# Side-chain edits in a nanobody against a GatB/YqeY domain protein

The target was a GatB/YqeY domain-containing protein from Anaerolineae, possibly a single domain of it.

Target sequence: MNTQTQEPIRERLKIGLKAAMKARQHEVVSVLRSALSAIDNAEAVPLDASMVAVVGRLNEVARKELSEEQMRAIVQTEVDALKSSIADYQTLGKAEEAEQLQTQWEALNQYLF

Starting nanobody, numbered sequentially along the chain: EVQLVESGGGLVQAGDSLRLSCTASGRTISNKDVAWFRQAPGKEREFVSVILVRLDVADYADSVRGRFSISADSAKNTVYLQMNSLKPEDTAVYYCAVLRDKNVPYLDGRENYGHWGQGTQVTVSS

This is the structural model for those sequences.
């Protein structure tokens, strides 16, 4: 996995998600879905009364496209949250729960290199 | 508050194709995850296919992979299941459903879905 030569991180995450679904790696599916959803939510234009619907092309508001750097920052935030949760569970002596989160952290973190 | 209605079922011969529709009302499906399940007589409801509509990512049960294709048309608030090369063992009532919570561990677990439609019968004769 690498960011310098090819697909944006979003596309690489989607490819990984499809592979995890076929392999029935449920915890990996969960974390990759979460990361992709966070990217998608960041691109959404917030709805309010002044921005509802394109009616007769009157309001052609484009979605905010995220740069690769912005998408990577969102993924980094998800990775950091996992790391913090792992530390919390380890402090509480909940080693099994921490190990499950470790699997998710490894699966997601690889996309940042 | 979302209601799903399946349509497009019928009686066909082995080898035929059929397209099912799952039309939603009450809420848009553009940010929903929608699945097809099927239930043959005397069997439990089993997973067929799922589409993560916003992400445009799909998956299939092994028994239908390569023969069935799931897609969504958000403008029509509809999910389609294109079923090709139909076999007698595809005979079932087909249901669509919406994933209740995006933080579920399994996408193929029927217990994670709600807002089930009424179902549409597909019968494949040999």
């Amino acid at each position: 996995m690498n960011t310098q030569t090819q697909e944006p991180i979003r596309e690489r995450l989607k490819i990984g998600l499809k592979a995890a679904m076929k392999a029935r790696q449920h915890e990996v599916v969960s974390v990759l879905r979460s990361a992709l959803s966070a990217i998608d939510n960041a691109e959404a234009v917030p709805l309010d009364a002044s921005m509802v619907a394109v009616v007769g092309r009157l309001n052609e508001v484009a979605r905010k496209e995220l740069s690769e750097e912005q998408m990577r920052a969102i993924v980094q935030t998800e990775v950091d949250a996992l790391k913090s949760s792992i530390a919390d569970y380890q402090t509480l002596g909940k080693a099994e729960e921490a190990e499950q989160l470790q699997t998710q952290w490894e699966a997601l973190n690889q996309y940042l290199f | 508050e979302v209601q799903l209605v399946e349509s497009g079922g019928g009686l066909v011969q082995a080898g035929d194709s059929l397209r099912l529709s799952c039309t939603a009302s009450g809420r848009t499906i553009s940010n929903k995850d929608v699945a097809w399940f099927r239930q043959a007589p005397g069997k439990e409801r089993e997973f067929v296919s799922v589409i993560l509509v916003r992400l445009d990512v799909a998956d299939y049960a092994d028994s239908v992979r390569g023969r069935f294709s799931i897609s969504a048309d958000s403008a029509k608030n509809t999910v389609y299941l294109q079923m090709n090369s139909l076999k007698p063992e595809d005979t079932a009532v087909y249901y669509c459903a919406v994933l209740r919570d995006k933080n579920v561990p399994y996408l193929d677990g029927r217990e994670n879905y709600g807002h089930w439609g009424q179902g549409t019968q597909v019968t494949v004769s040999s």

All structures and binding effects described here were predicted by computation, and none was measured.

## 1. Leu52Val

The Leu52Val variant was predicted to bind less strongly than the starting design, which remained the incumbent, the best design so far. Leu52, in the binder's CDR2 loop, had rested against target Arg33, and with valine no reliable bound structure emerged. Valine is shorter and branches next to the backbone, so it may have been unable to reach the arginine.

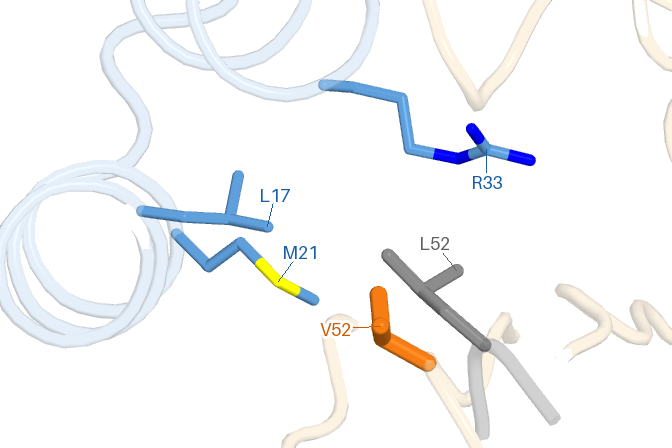
Leu52Val near target Leu17, Met21 and Arg33, with the old side chain gray, the new one orange and the target's residues blue. The close-ups each come from a single predicted structure, whose polar contacts are dashed; the discussion ignores those that don't recur across predictions.

## 2. Arg54Tyr and Ala58Val

Weaker binding was computed for Arg54Tyr with Ala58Val, both in CDR2. Binder Arg54 had lain against target Asp40 and formed a salt bridge with it, despite the nearby positive charge of target Arg63. Binder Ala58 had only grazed target Met21. The pair removed a charge and added bulk, but the variant's placement was too uncertain to show which mattered.

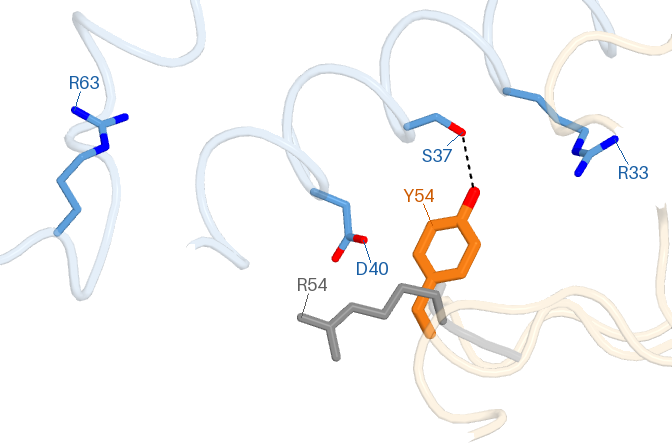
Arg54Tyr with target Arg33, Ser37, Asp40 and Arg63.

## 3. Val57Tyr and Val104Leu

Val57Tyr with Val104Leu was a large predicted regression from the incumbent. In CDR2, Val57 had nestled against target Leu17, Lys18 and Met21, whereas Val104 in CDR3 had scarcely met target Arg33. The variant could not be placed with confidence. A tyrosine ring might have crowded the helical surface that valine fitted, although the second edit could also have contributed.

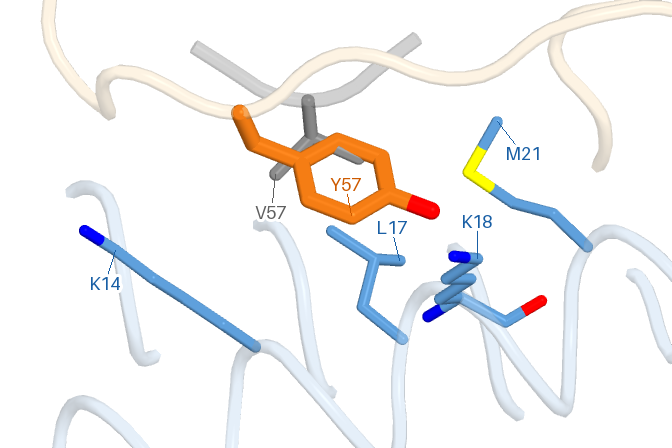
Val57Tyr with target Lys14, Leu17, Lys18 and Met21.

## 4. Asp33Pro and Leu55Ile

With Asp33Pro and Leu55Ile, the binder ranked below the incumbent in predicted binding. The binder's Asp33, in CDR1, had formed a salt bridge with the target's Arg33. Leu55, in CDR2, had touched target Leu36 while its backbone hydrogen-bonded to target Lys14. Proline removed the negative charge and isoleucine moved a branch toward the backbone. Either could explain the loss, and there was no dependable model of the complex to separate them.

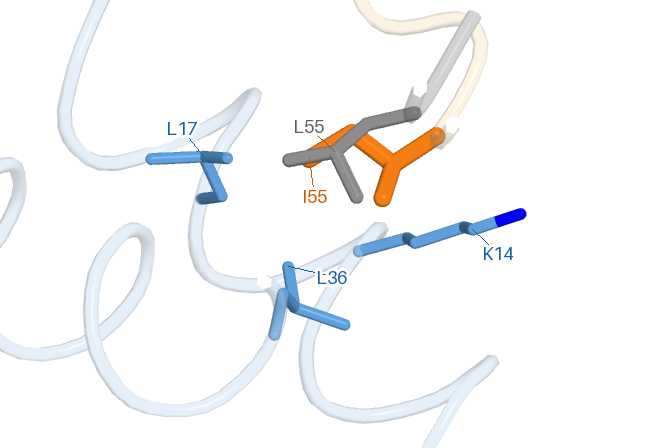
Leu55Ile with target Lys14, Leu17 and Leu36.

## 5. Lys102Pro

With Lys102Pro in CDR3, the binder was expected to bind far more tightly, and this variant became the incumbent. Both lysine and proline made a backbone hydrogen bond to target Arg33. The binder shifted on the target, bringing its Leu52 onto target Met21 and taking its Leu107 off target Arg33.

Proline restricts the backbone, so it may have held the loop in a shape suited to binding. Removing a positive charge near an arginine could also have helped.

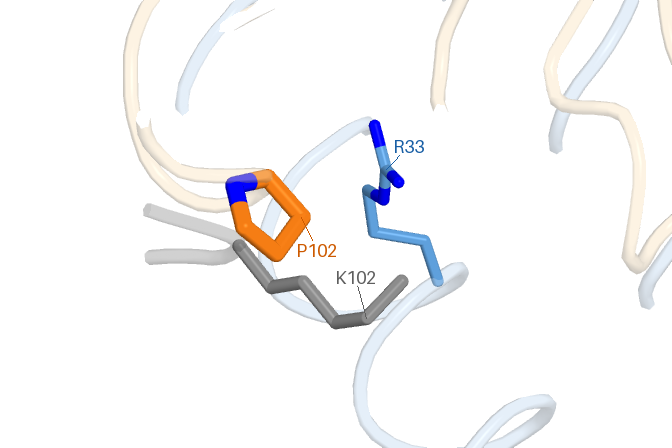
Lys102Pro beside target Arg33.

## 6. Arg54Asn

The Arg54Asn variant was modelled as binding about as strongly as the incumbent, which was retained. In that design, binder Arg54 lay against target Asp40, salt-bridged to it and hydrogen-bonded to target Asn41. Asparagine merely brushed target Ser37 and Asp40. The salt bridge therefore seemed dispensable, at least with this polar replacement, perhaps because pairing charges in water often yields little net benefit.

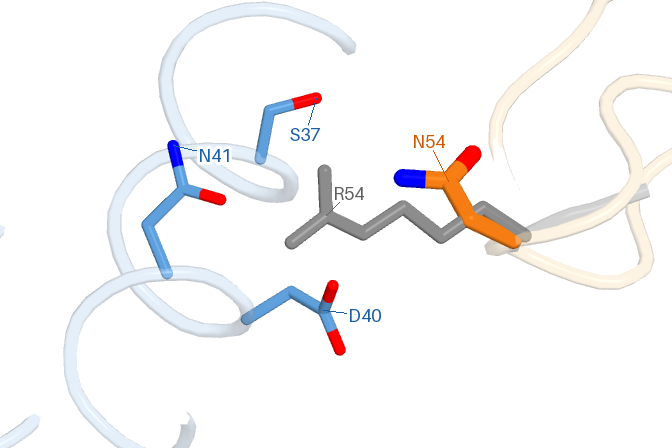
Arg54Asn with target Ser37, Asp40 and Asn41.

## 7. Tyr106Val and Asn112Asp

Tighter binding was computed for Tyr106Val with Asn112Asp, and both CDR3 edits were carried forward. Binder Tyr106 had leaned on target Met21, while the smaller valine sat against target His26. Position 112 had no lasting target contact before or after. Valine may have fitted better, or the added negative charge may have suited a site rich in lysine and arginine. Neither edit was tested alone.

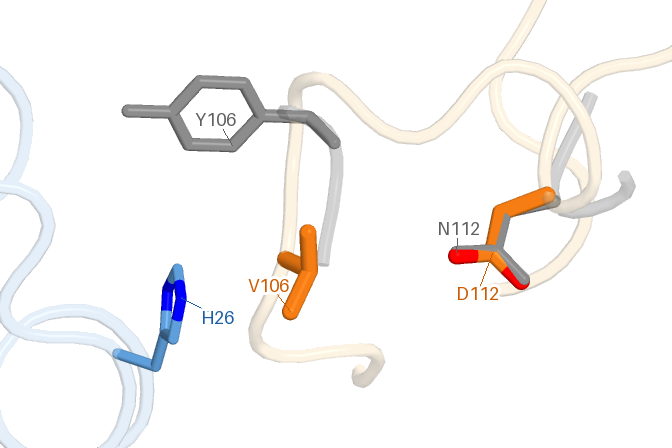
Tyr106Val and Asn112Asp with target His26, the old binder laid onto the new pose.

## 8. Asp33Asn and Pro105Asn

Asp33Asn with Pro105Asn was a predicted step back from the incumbent. At binder position 33, the salt bridge to target Arg33 gave way to a marginal contact. In CDR3, Pro105 had touched target His26, and asparagine touched both His26 and Ser30. Binder Val104 gained a backbone hydrogen bond to target Arg33, while binder Leu52 lost target Met21. The new contacts apparently did not repay the loss of a charge pair, a loop-stiffening proline or both.

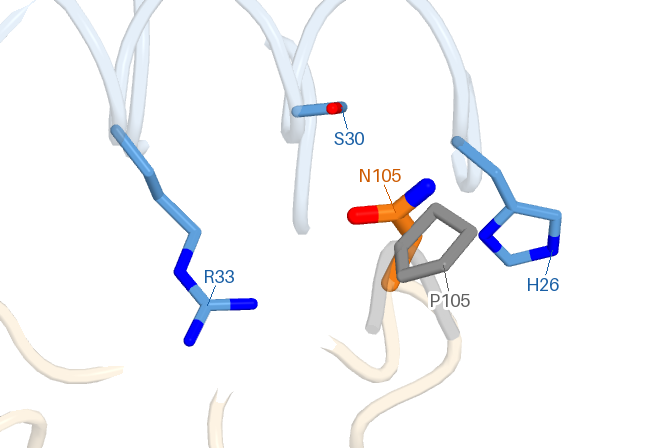
Pro105Asn with target His26, Ser30 and Arg33.

## 9. Arg54Ile and Pro102Trp

Arg54Ile with Pro102Trp placed the binder far below the incumbent in predicted binding. Binder Arg54 had paired with target Asp40, and binder Pro102 had made the backbone hydrogen bond to target Arg33. No trustworthy binding arrangement was found for the variant. Since asparagine had been tolerated at 54, losing the salt bridge seemed an insufficient explanation. A hydrophobic group beside Asp40, or a bulky ring replacing the helpful proline, could have been responsible.

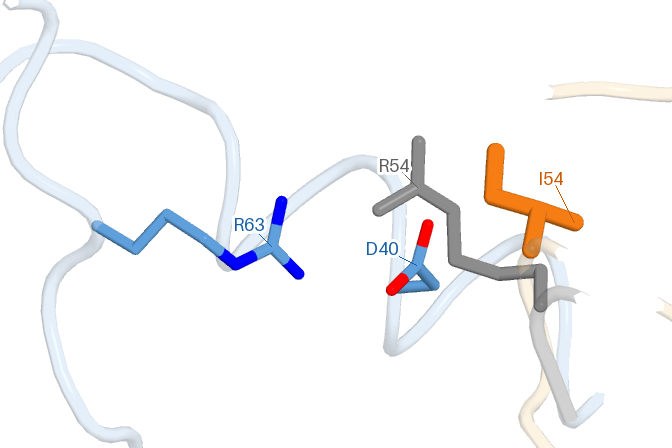
Arg54Ile with target Asp40 and Arg63.

## 10. Leu55Tyr and Pro105Ser

With Leu55Tyr and Pro105Ser, the binder was expected to bind far less tightly. Tyr55 kept leucine's contact with target Leu36, pressed on target Lys14 and Asp40, and hydrogen-bonded to Asp40, but the backbone bond to Lys14 disappeared. Ser105 stayed against target His26 and added a backbone hydrogen bond to it.

Elsewhere, binder Val57 lost target Lys14 and Leu17, and the binder's framework residue Arg65 lost target Lys22. The larger ring may have pushed CDR2 off its nonpolar patch, though serine could also have loosened CDR3.

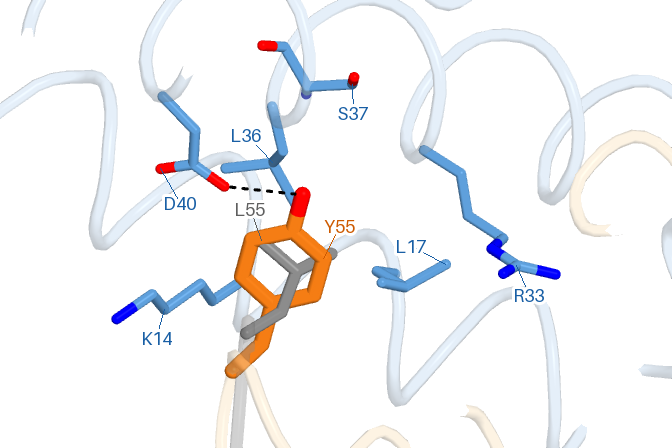
Leu55Tyr with target Lys14, Leu17, Arg33, Leu36, Ser37 and Asp40.

## 11. Leu55Gln

The Leu55Gln variant was predicted to bind less strongly than the incumbent. Glutamine touched target Leu17 and Leu36 and hydrogen-bonded to target Arg33 and Ser37, while binder Arg54 gained a hydrogen bond to target Asn41. However, the backbone bond to target Lys14 was lost. An amide must give up water to sit between leucines, and its new bonds may not have covered that cost. Together with the isoleucine and tyrosine variants, this suggested that both leucine's shape and its nonpolar character mattered.

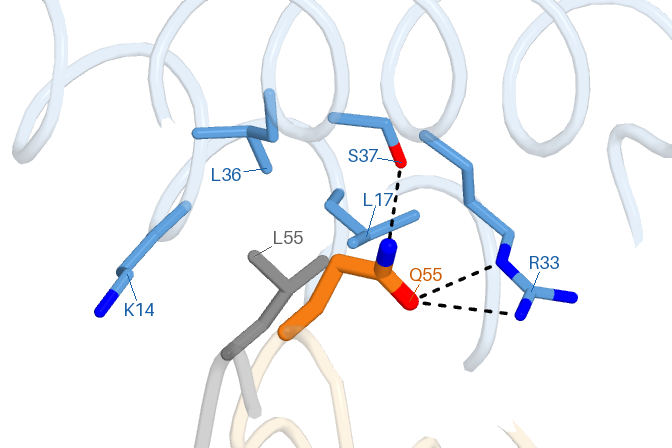
Leu55Gln with target Lys14, Leu17, Arg33, Leu36 and Ser37.

## 12. Pro105Phe

Weaker binding was computed for Pro105Phe. The ring kept the contact with target His26 and reached target Ser30, but binder Leu52 lost target Met21. Even the separation of binder Arg65 from the like-charged target Arg24 did not compensate. Asparagine, serine and phenylalanine at 105 had all appeared in poorer variants, suggesting a need for proline's compact shape or backbone constraint, although only this trial isolated the position.

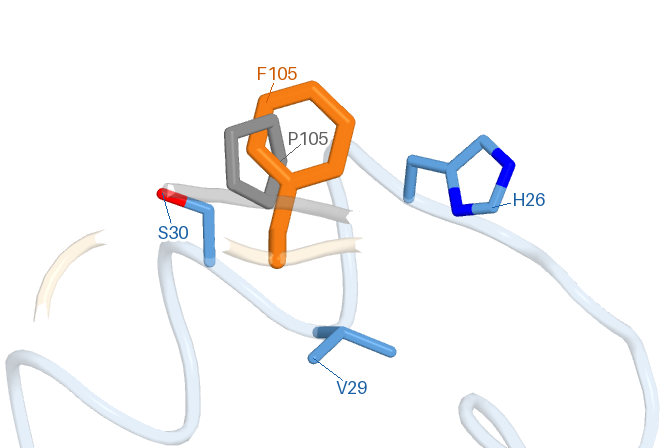
Pro105Phe with target His26, Val29 and Ser30.

## 13. Asp33Tyr and Val50Phe

Asp33Tyr with Val50Phe was a large predicted regression. Binder Asp33 had supplied the salt bridge to target Arg33, and Val50, in CDR2, had made only slight contact with target Met21. The variant had no well-defined position on the target. Lost charge pairing would fit all the replacements of Asp33, but each came with another edit, and here the aromatic rings might simply have been too large.

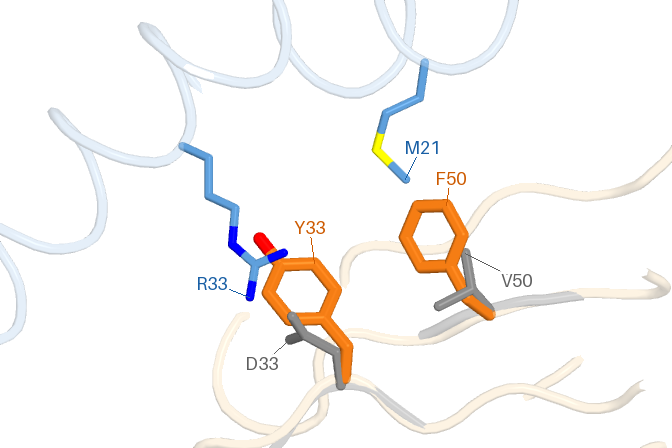
Asp33Tyr and Val50Phe with target Met21 and Arg33, the variant laid onto the earlier design's pose.

## 14. Lys32Leu and Leu107Phe

With Lys32Leu and Leu107Phe, the binder ranked above the incumbent in predicted binding, and both edits were kept. Position 32, in CDR1, made no persistent target contact with either side chain. In CDR3, Leu107 had touched target Met21, and phenylalanine spanned Met21 and Val29. Binder Pro105 also gained target Val29 and Ser30. Fuller coverage of this hydrophobic patch was a plausible cause, but removing the lysine's charge may have contributed.

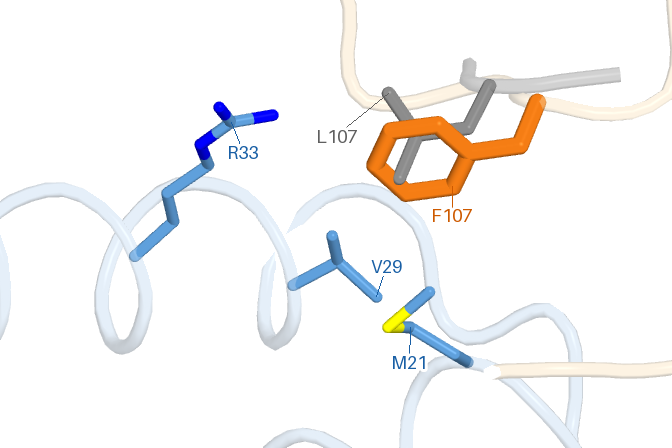
Leu107Phe with target Met21, Val29 and Arg33.

## 15. Arg54Ala

With Arg54Ala, the binder was expected to bind less tightly. In this incumbent, binder Arg54 lay against target Asp40 without a salt bridge and close to target Arg63. Alanine removed that like-charge pairing but hardly reached Asp40. Asparagine had made little contact too, yet was tolerated in an earlier design, so contacts alone did not explain the difference. A polar, nonaromatic side chain may suit this position best.

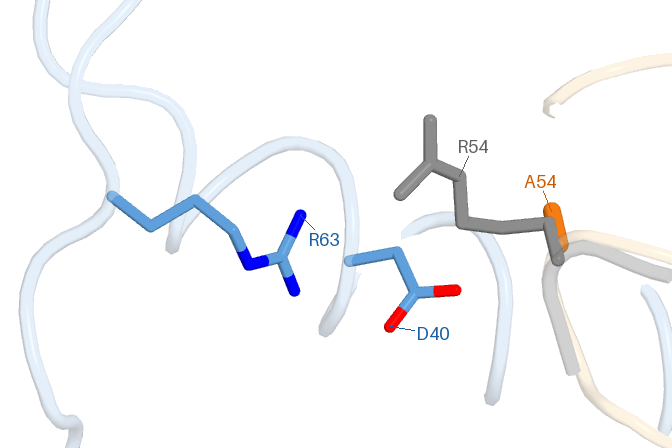
Arg54Ala with target Asp40 and Arg63.

## 16. Asp56Ala and Phe107Tyr

The variant carrying Asp56Ala and Phe107Tyr was predicted to bind less strongly than the incumbent. Position 56, in CDR2, had no stable target contact in either form. Tyr107 kept the contacts with target Met21 and Val29 and added hydrogen bonds to the Met21 backbone and to target Arg24. Binder Pro105 gained a backbone hydrogen bond to target His26 but left Ser30.

These contacts did not readily explain the decline. Burying a hydroxyl may have been costly, or Asp56 may have helped through its charge or by shaping the loop.

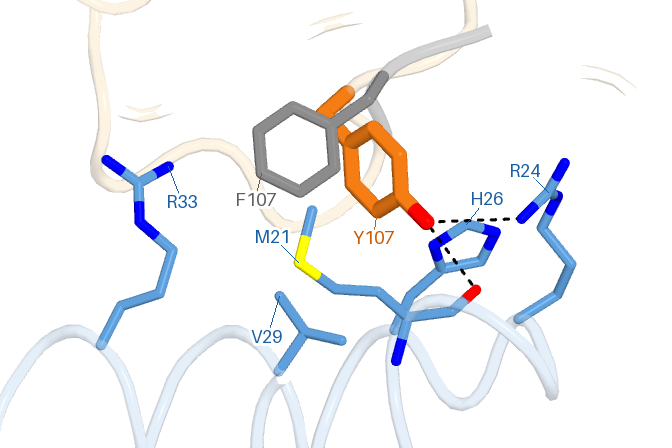
Phe107Tyr with target Met21, Arg24, His26, Val29 and Arg33.

## 17. Leu99Lys

Tighter binding was computed for Leu99Lys in CDR3, making this variant the incumbent. Neither side chain held a contact with the target, and the only change noted was that binder Pro105 left target Ser30. The contacts did not account for the gain, which may have come indirectly through loop shape. It also showed that added positive charge was not always unfavorable.

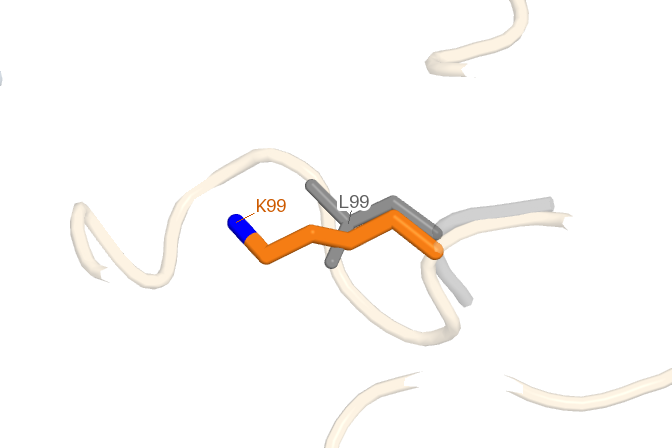
Leu99Lys, with no target residue close enough to be drawn.

## 18. Leu52Arg and Asp59Asn

Leu52Arg with Asp59Asn was a large predicted regression from the incumbent. In CDR2, Leu52 had lain against target Met21 and Arg33, and Asp59 against Met21. The variant yielded no convincing complex. Arginine would have put a positive charge beside Arg33, while asparagine removed a negative one facing a basic site. Either could have hurt, although the earlier valine result also suggested that position 52 favored leucine's fit.

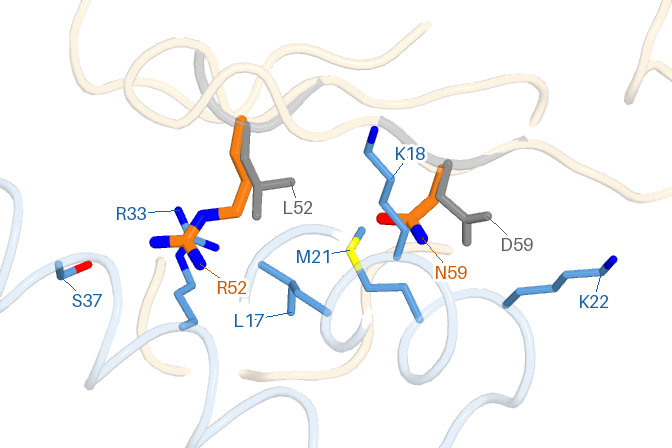
Leu52Arg and Asp59Asn with target Leu17, Lys18, Met21, Lys22, Arg33 and Ser37, the variant laid onto the earlier design's pose.

## What the predictions favored

The best design came from trial 17 and carried Lys32Leu, Leu99Lys, Lys102Pro, Tyr106Val, Leu107Phe and Asn112Asp. It was predicted to bind far better than the starting nanobody, with a confidently modelled interface.

Final sequence: EVQLVESGGGLVQAGDSLRLSCTASGRTISNLDVAWFRQAPGKEREFVSVILVRLDVADYADSVRGRFSISADSAKNTVYLQMNSLKPEDTAVYYCAVKRDPNVPVFDGREDYGHWGQGTQVTVSS

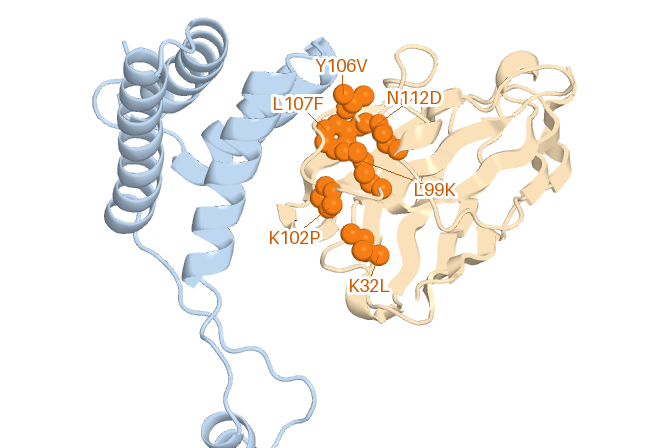
The final complex, with the target pale blue, the binder pale orange and the side chains that differ from the start as orange spheres.

The predictions favored close-fitting nonpolar side chains on this largely helical site. In CDR2, these were Leu52 against target Met21 and Arg33, Leu55 against target Leu36 with its backbone bonded to Lys14, and Val57 against target Lys14, Leu17 and Lys18. In CDR3, Phe107 covered target Met21 and Val29, and Val106 met target His26. Proline was preferred at 102, whose backbone bonded to target Arg33, and at 105, against target His26 and Val29.

Binder acids met the target's arginines, Asp33 pairing with Arg33 and Asp108 with Arg24, while binder Asp59 lay on target Met21. The last two acids were never tested individually. Binder Arg54 formed a salt bridge with target Asp40, though asparagine had served about as well.

The predictions argued against shortening Leu52, making Leu55 polar, trimming position 54 to alanine and replacing either proline. With less certainty, because the edits were paired, they also disfavored removing Asp33, introducing aromatic rings into CDR2 and placing arginine at 52. Extra hydrogen bonds repeatedly accompanied weaker predicted binding, so the favored approach was to preserve nonpolar fit and loop shape before adding polar contacts.